Editing a nanobody against Fumarase D

The target is Fumarase D from Yersiniaceae: MVDEKAANQDDVHAVIGYAVALLLEAERPVHLHEIAALLKHEAEKASNEVFKHNCLNALRLIAEKMN

The starting nanobody, numbered sequentially along its chain: QVQLVESGGGLVQAGGSLRLSCAASGRTSSISIMGWFRQAQGKEREFVATIIWMVGLAYYTNSVKGRFTISRDDATNTVYLQMNSLKPEDTAIYYCAATSGGTSLFADKPSDFDYWGQGTQVTVSS

This is the structural model for those sequences.
């Protein structure tokens, strides 16, 4: 179910992996700040709640490591 | 470039099922996101479902959650839309769409997509 995926950790990890892949394909630096900025931007523009929750959960994981 | 060909539309009674197919051909290795949109008479084209090719993540508009399933077949570059529990409100022309990506993790607006199929009519009678 789509709502169940909002809490799915595997989906959250997949979003992070795809964000890294996009940065790599664009030949851009893969830094925690770049990943966080991409996730934040995507969450802000998203109208789909499941995707938005995946982005916000991914952002939270990245933010925990940025110290 | 990329060409998209839809099939599987038709007339079905409410509560019924249909399976749409969209075969991609041409330079398909560049496809990053595929999806389905629909357009009812007198309305704007609206997002139905999308699938992120690399990771297989699928997303849906709220009105089709639990009823529609998008899936992919990597071997044939084909995307499917399984539509169950169809309602008269699902009546529309259904379009397959694809984009080679960019820097976006998600696509759910018509302007996000570069390639479009010709559309297939789905009519759900009450």
């Amino acid at each position: 179910m789509v709502d169940e995926k909002a809490a799915n950790q595997d989906d959250v990890h997949a979003v992070i992996g795809y964000a890294v892949a996009l940065l790599l394909e664009a030949e851009r630096p893969v830094h925690l700040h770049e990943i966080a900025a991409l996730l934040k931007h995507e969450a802000e523009k998203a109208s789909n709640e499941v995707f938005k929750h995946n982005c916000l959960n991914a952002l939270r994981l990245i933010a925990e490591k940025m110290n | 470039q990329v060409q998209l060909v839809e099939s599987g539309g038709g007339l079905v009674q409410a509560g019924g099922s249909l399976r749409l197919s969209c075969a991609a051909s041409g330079r398909t290795s560049s496809i990053s996101i595929m999806g389905w949109f629909r357009q009812a008479q007198g309305k704007e084209r609206e997002f139905v479902a999308t699938i992120i090719w690399m990771v297989g993540l699928a997303y849906y508009t709220n009105s089709v959650k639990g009823r529609f399933t998008i899936s992919r077949d990597d071997a044939t570059n084909t995307v499917y839309l399984q539509m169950n529990s169809l309602k008269p409100e699902d009546t529309a022309i259904y379009y397959c769409a694809a984009t080679s990506g960019g820097t976006s993790l998600f696509a759910d607006k018509p302007s996000d997509f570069d390639y479009w199929g010709q559309g297939t009519q789905v009519t759900v009678s009450s």

All structures and binding changes here are computed from modelled interfaces, not measured.

The first step makes I52L and Y59N in the binder's CDR2. I52 rests against target Y18, while Y59 contacts target N48, V50 and F51 and hydrogen-bonds to N54. True or false: this variant would outperform the starting design, our first baseline.

Prediction: False, it would fall far short. No reliable binding pose emerges. Asparagine lacks tyrosine's ring and reach, and leucine branches differently from isoleucine, so either edit could be responsible.

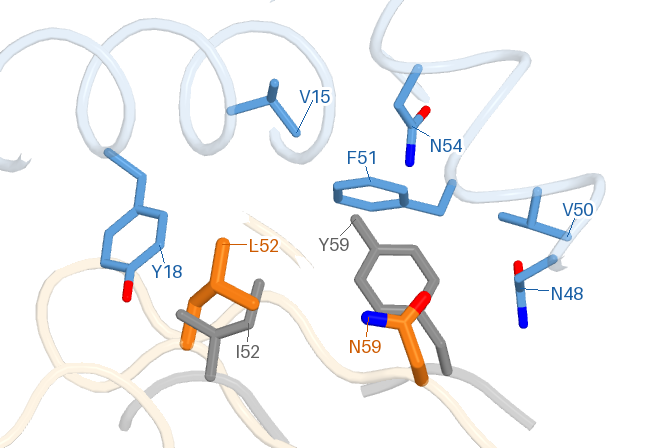
Y59N and I52L near target Y18, V50, F51 and N54, with old side chains gray, new ones orange and target residues blue. These views use one predicted model apiece and draw its polar contacts as dashes; a bond that most other predictions lack is treated as absent in the text.

Next is L105N in CDR3. The leucine sits among target Y18, A19, L22, E42 and F51, and its backbone hydrogen-bonds to E42. Is L105N likely to hurt the interaction?

Prediction: Yes, it likely hurts it badly, leaving the binder's placement uncertain. Asparagine is close to leucine in size, but its polar amide probably suits this largely hydrophobic pocket poorly.

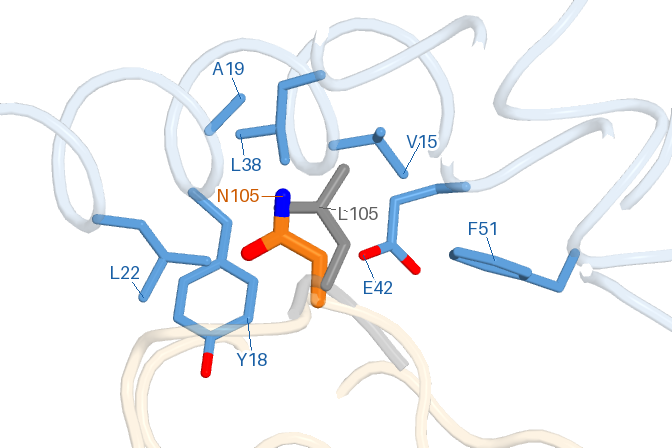
L105N laid onto the baseline pose, near target Y18, L22, E42 and F51.

This step pairs L105Y, in the same pocket, with L57R in CDR2, where leucine touches target D11 and A14. Do these edits impair binding?

Prediction: Yes, binding is severely impaired, with no dependable pose. Arginine could in principle pair with target D11, while tyrosine may be too bulky for the pocket, but their effects cannot be separated.

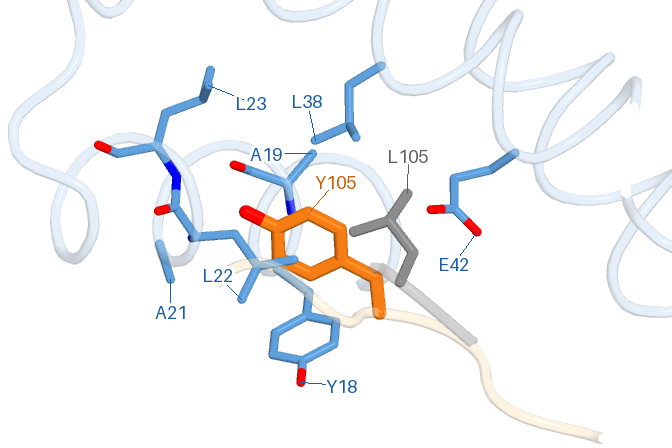
L105Y laid onto the baseline pose, near target Y18, A19, L22 and L38.

Now L105N comes with F106E. In the baseline, L105 fills its pocket and the neighbouring F106 lies against target N48 and F51. Does this pair leave binding intact?

Prediction: No, it greatly impairs binding, and the complex is poorly defined. Both hydrophobic side chains facing target F51 become polar. L105N already does heavy damage alone, so this says little about F106E.

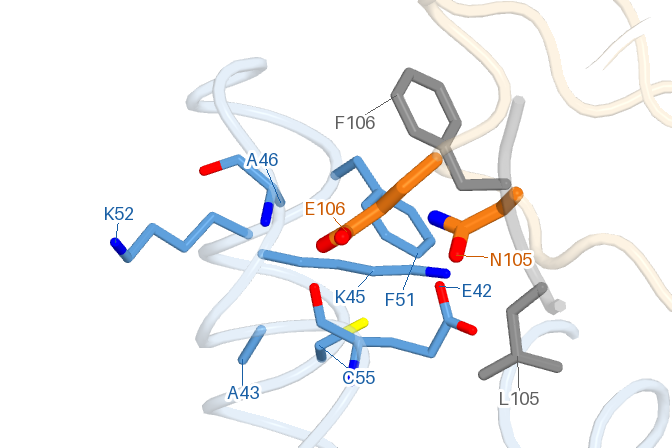
L105N and F106E laid onto the baseline pose, near target E42, K45, A46 and F51.

Y59H puts a smaller ring where the binder's tyrosine meets target N48, V50, F51 and N54. Should we expect it to leave binding intact, or change it?

Prediction: Change it, much for the worse. The variant has no convincing pose. Histidine is aromatic but shorter and more polar, and probably cannot both cover the hydrophobic patch and reach target N54.

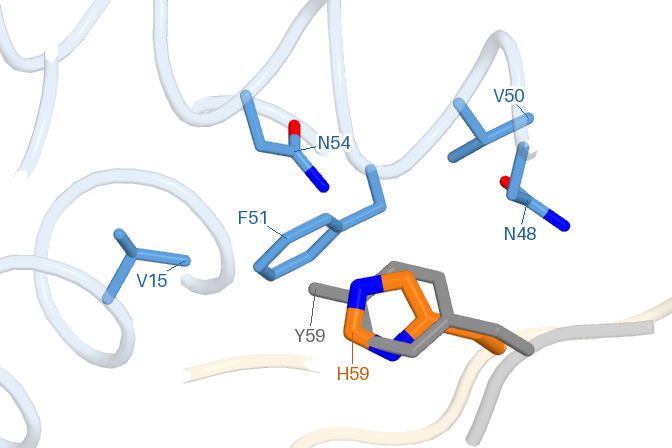
Y59H near target N48, V50, F51 and N54.

T99V and G102P both lie in CDR3. T99 has no steady contact with the target, and G102 only grazes target L22. Would they be a gain or a loss for binding?

Prediction: A gain, and this becomes the baseline. V99 still makes no steady contact, but P102 meets target E25. Elsewhere, binder S104 gains a hydrogen bond to target E42, and binder F106 reaches target A46. Proline restricts the backbone where glycine leaves it flexible, so the loop may be better held in a binding shape, though valine could also contribute.

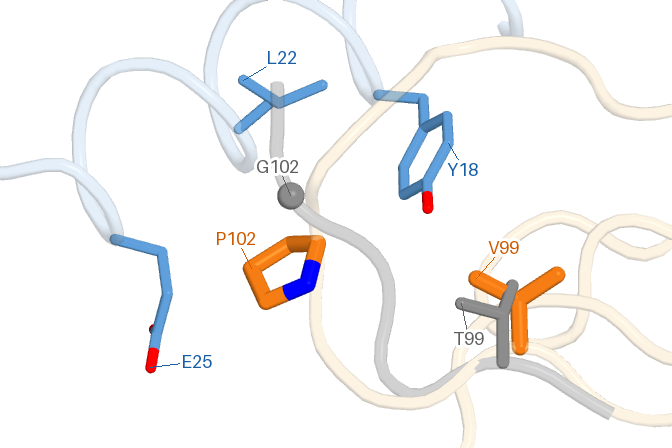
G102P and T99V, with target Y18, L22 and E25.

Y59S shortens the binder residue that, in this baseline, covers target V50 and F51 and hydrogen-bonds to N54. True or false: the Y59S variant would outperform the baseline.

Prediction: False, it would do far worse, with no trustworthy pose. Serine keeps a hydroxyl, but without the ring it probably falls short of target N54 and leaves the hydrophobic patch uncovered.

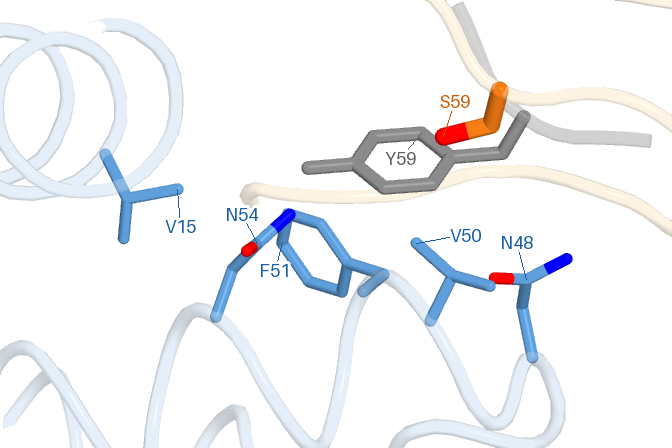
Y59S near target V50, F51 and N54.

P102F and L105W bring two large rings into CDR3. P102 touches target E25. L105 contacts target Y18, A19, L22, L38, E42 and F51, with its backbone bonded to E42. Are these edits likely to hurt the interaction?

Prediction: Yes, they likely hurt it greatly, and how the chains meet becomes unclear. Tryptophan may overfill the pocket, losing proline may loosen the loop, or both.

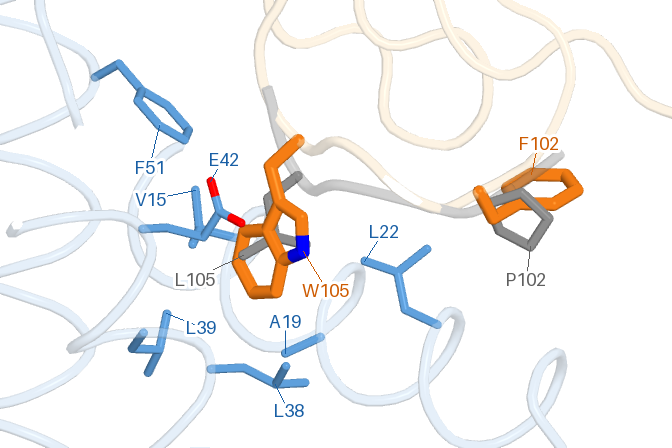
L105W and P102F near target A19, L22, L38, E42 and F51.

G101K adds a long, positively charged side chain at a CDR3 position with no steady target contact. Does G101K impair binding?

Prediction: No, it improves binding and is carried forward. K101 makes no steady contact at this stage, and binder L57, P102 and F106 lose their contacts with target A14, E25 and A46, respectively. The contacts do not explain the gain, although attraction to the nearby acidic target E25 is plausible.

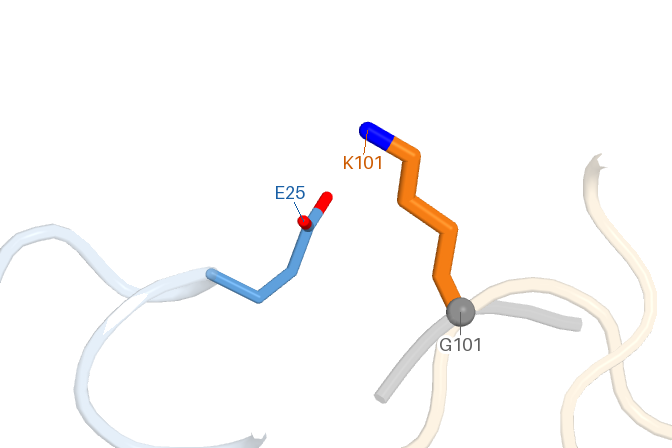
G101K with target E25.

S100G and A107T change two more CDR3 residues, neither in steady contact with the target. Do they leave binding intact?

Prediction: Yes, and they improve it, so both join the baseline. Neither new residue gains a steady contact, and binder S104 loses its hydrogen bond to target E42. The cause may lie in the loop's shape, but the contacts do not reveal it or single out either edit.

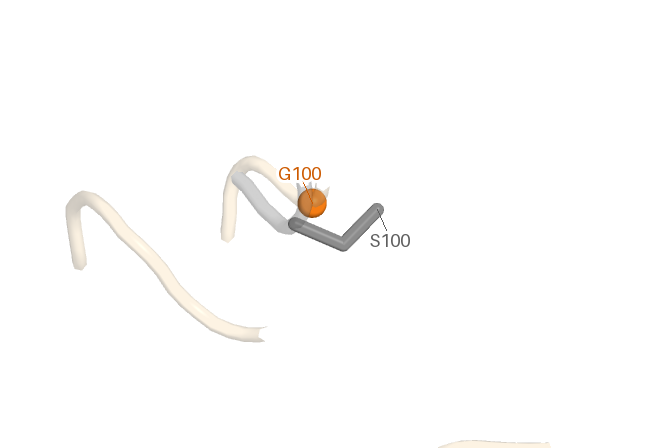
S100G, with no target residue close enough to be drawn.

Y59K replaces the binder tyrosine that still lies on target V50 and F51 and bonds to N54. Should we expect binding to stay intact, or change?

Prediction: Change, and sharply for the worse. The binder cannot be placed reliably. Lysine has length and can donate hydrogen bonds, but a flexible, charged chain is probably a poor substitute for a flat ring on this patch.

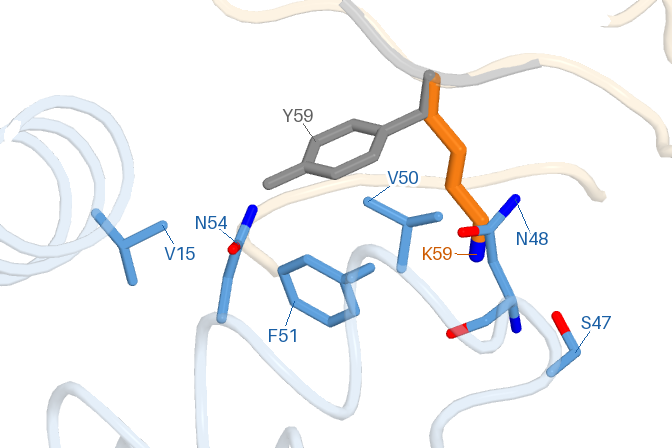
Y59K laid onto the baseline pose, near target V50, F51 and N54.

Here Y59H is combined with D108G. Y59 contacts target V50, F51 and N54, while D108 in CDR3 hydrogen-bonds to target S47. Would this be a gain or a loss?

Prediction: A large loss, with no well-defined pose. Glycine removes the carboxylate available to target S47, but Y59H was very damaging alone in the starting design, so the value of D108 remains open.

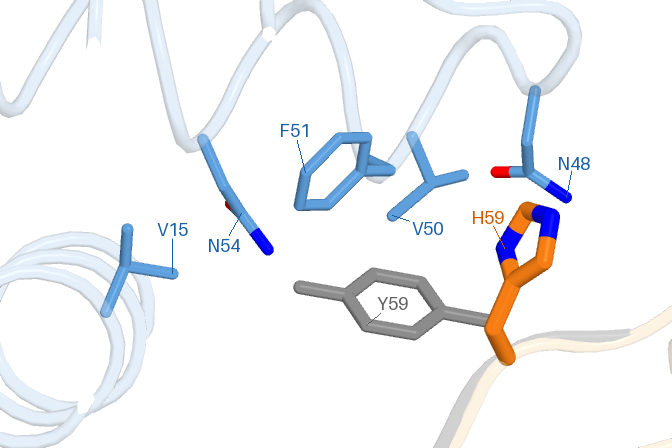
Y59H laid onto the baseline pose, near target N48, V50, F51 and N54.

This step makes L57E and P102S. Binder L57 now touches only target D11, and P102 just brushes target Y18. True or false: this variant would outperform the baseline.

Prediction: False, it would underperform by a wide margin, and its pose is uncertain. Glutamate may be repelled by target D11, and serine gives up proline's backbone restraint. Either could account for the drop.

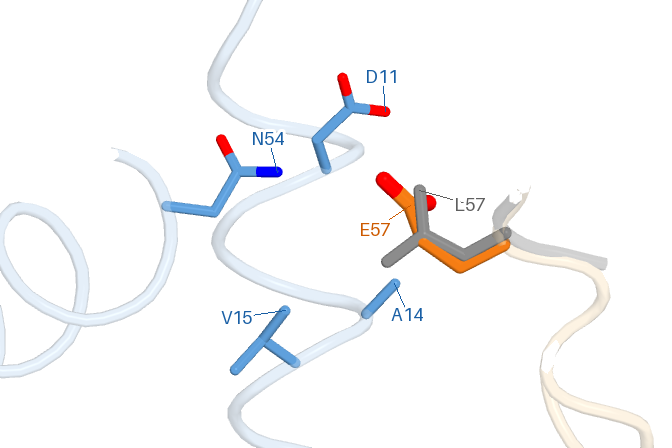
L57E near target D11, A14 and V15.

Y59N now comes with S104L. Y59 holds its contacts with target V50, F51 and N54, while S104 in CDR3 only skims target Y18, L22, E42 and K45. Is the pair likely to hurt the interaction?

Prediction: Yes, it likely hurts it severely, and no credible pose is found. Given the other replacements of Y59, losing the tyrosine is probably enough, which leaves the effect of S104L unknown.

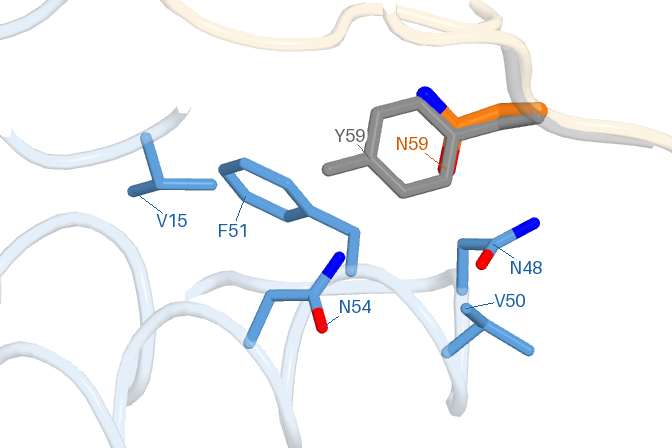
Y59N laid onto the baseline pose, near target V50, F51 and N54.

L57E and F106K put charges on two hydrophobic binder positions. L57 touches target D11, and F106 rests on target N48 and F51. Do these edits impair binding?

Prediction: Yes, binding is heavily impaired and the arrangement is unresolved. Like charges may clash at target D11, and lysine cannot reproduce the ring contact with target F51. Neither edit is tested alone.

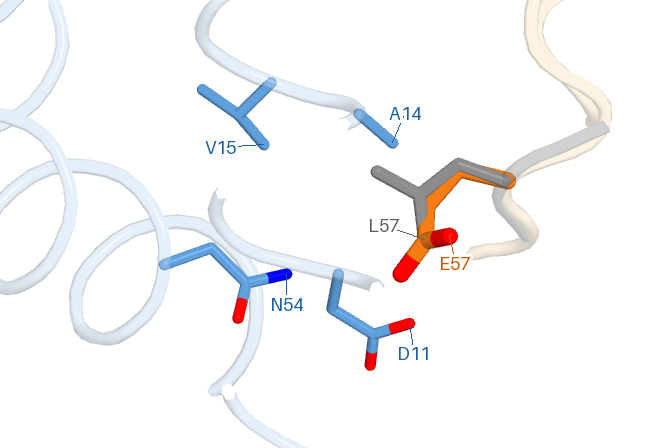
L57E laid onto the baseline pose, near target D11, A14 and V15.

L105R places a positive charge where the binder's leucine contacts target Y18, A19, L22, E42 and F51 and makes its backbone bond to E42. Does L105R leave binding intact?

Prediction: No, it impairs binding drastically, without a dependable pose. Target E42 offers an opposite charge, but the pocket is mostly hydrophobic. As with asparagine, burying a polar group there probably costs more than it returns.

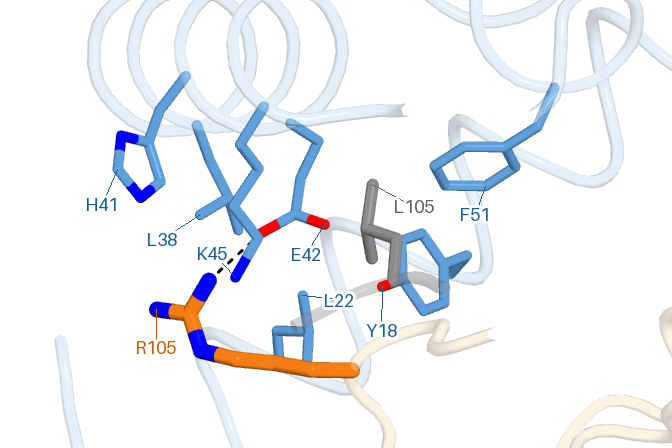
L105R near target Y18, L22, E42 and F51.

P102K replaces the CDR3 proline, which only lightly touches target Y18. Should we expect it to leave binding intact, or change it?

Prediction: Change it, much for the worse. K102 merely grazes target L22, and so small a shift in contacts does not explain the loss. Proline probably matters for loop shape, which fits the poor results of the variants containing P102F and P102S.

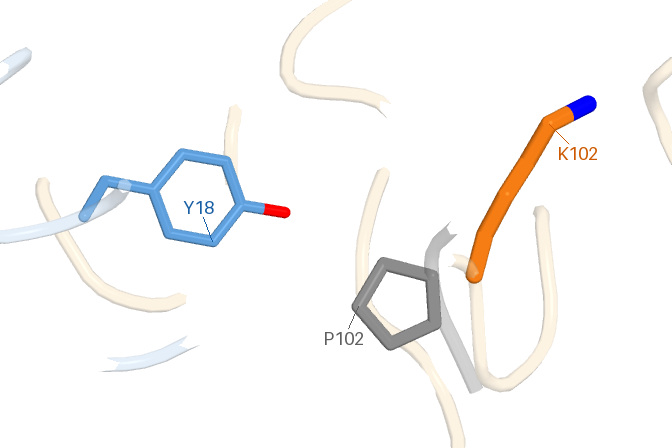
P102K with target Y18.

The best design carries T99V, S100G, G101K, G102P and A107T, all in CDR3. It is predicted to bind far better than the start, with moderate confidence in its interface, where binder K101 now contacts target E25.

Its sequence is: QVQLVESGGGLVQAGGSLRLSCAASGRTSSISIMGWFRQAQGKEREFVATIIWMVGLAYYTNSVKGRFTISRDDATNTVYLQMNSLKPEDTAIYYCAAVGKPTSLFTDKPSDFDYWGQGTQVTVSS

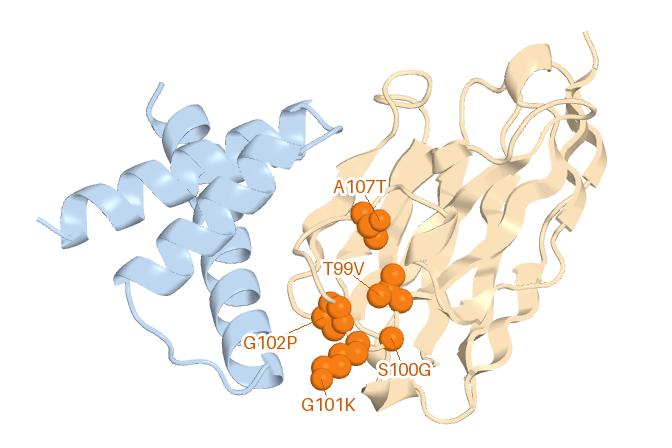
The final complex, with the target pale blue, the binder pale orange and side chains that differ from the start as orange spheres.

What does this target want from a binder? The predictions favor leucine at binder position 105, in the pocket formed by target Y18, A19, L22, E42 and F51, and tyrosine at 59, covering target V50 and F51 while bonding to N54. They disfavor polar or charged replacements at both. Larger rings at 105 also fare badly, though only tested alongside other edits.

Binder I52, M54, V55 and L57 offer hydrophobic side chains to the target helix running from D11 to A21. Binder F106 lies on target N48 and F51, while binder D108 and the Y60 backbone hydrogen-bond to target S47 and N48, respectively. None is tested alone, so keeping them, and avoiding charges at 57 and 106, is a tentative preference.

The predicted gains come from CDR3 positions with little direct contact. The predictions favor proline at 102 rather than lysine, and lysine at 101 near target E25, with V99, G100 and T107 supported only as parts of paired edits. Overall, they favor preserving the hydrophobic anchors and tuning the loop around them.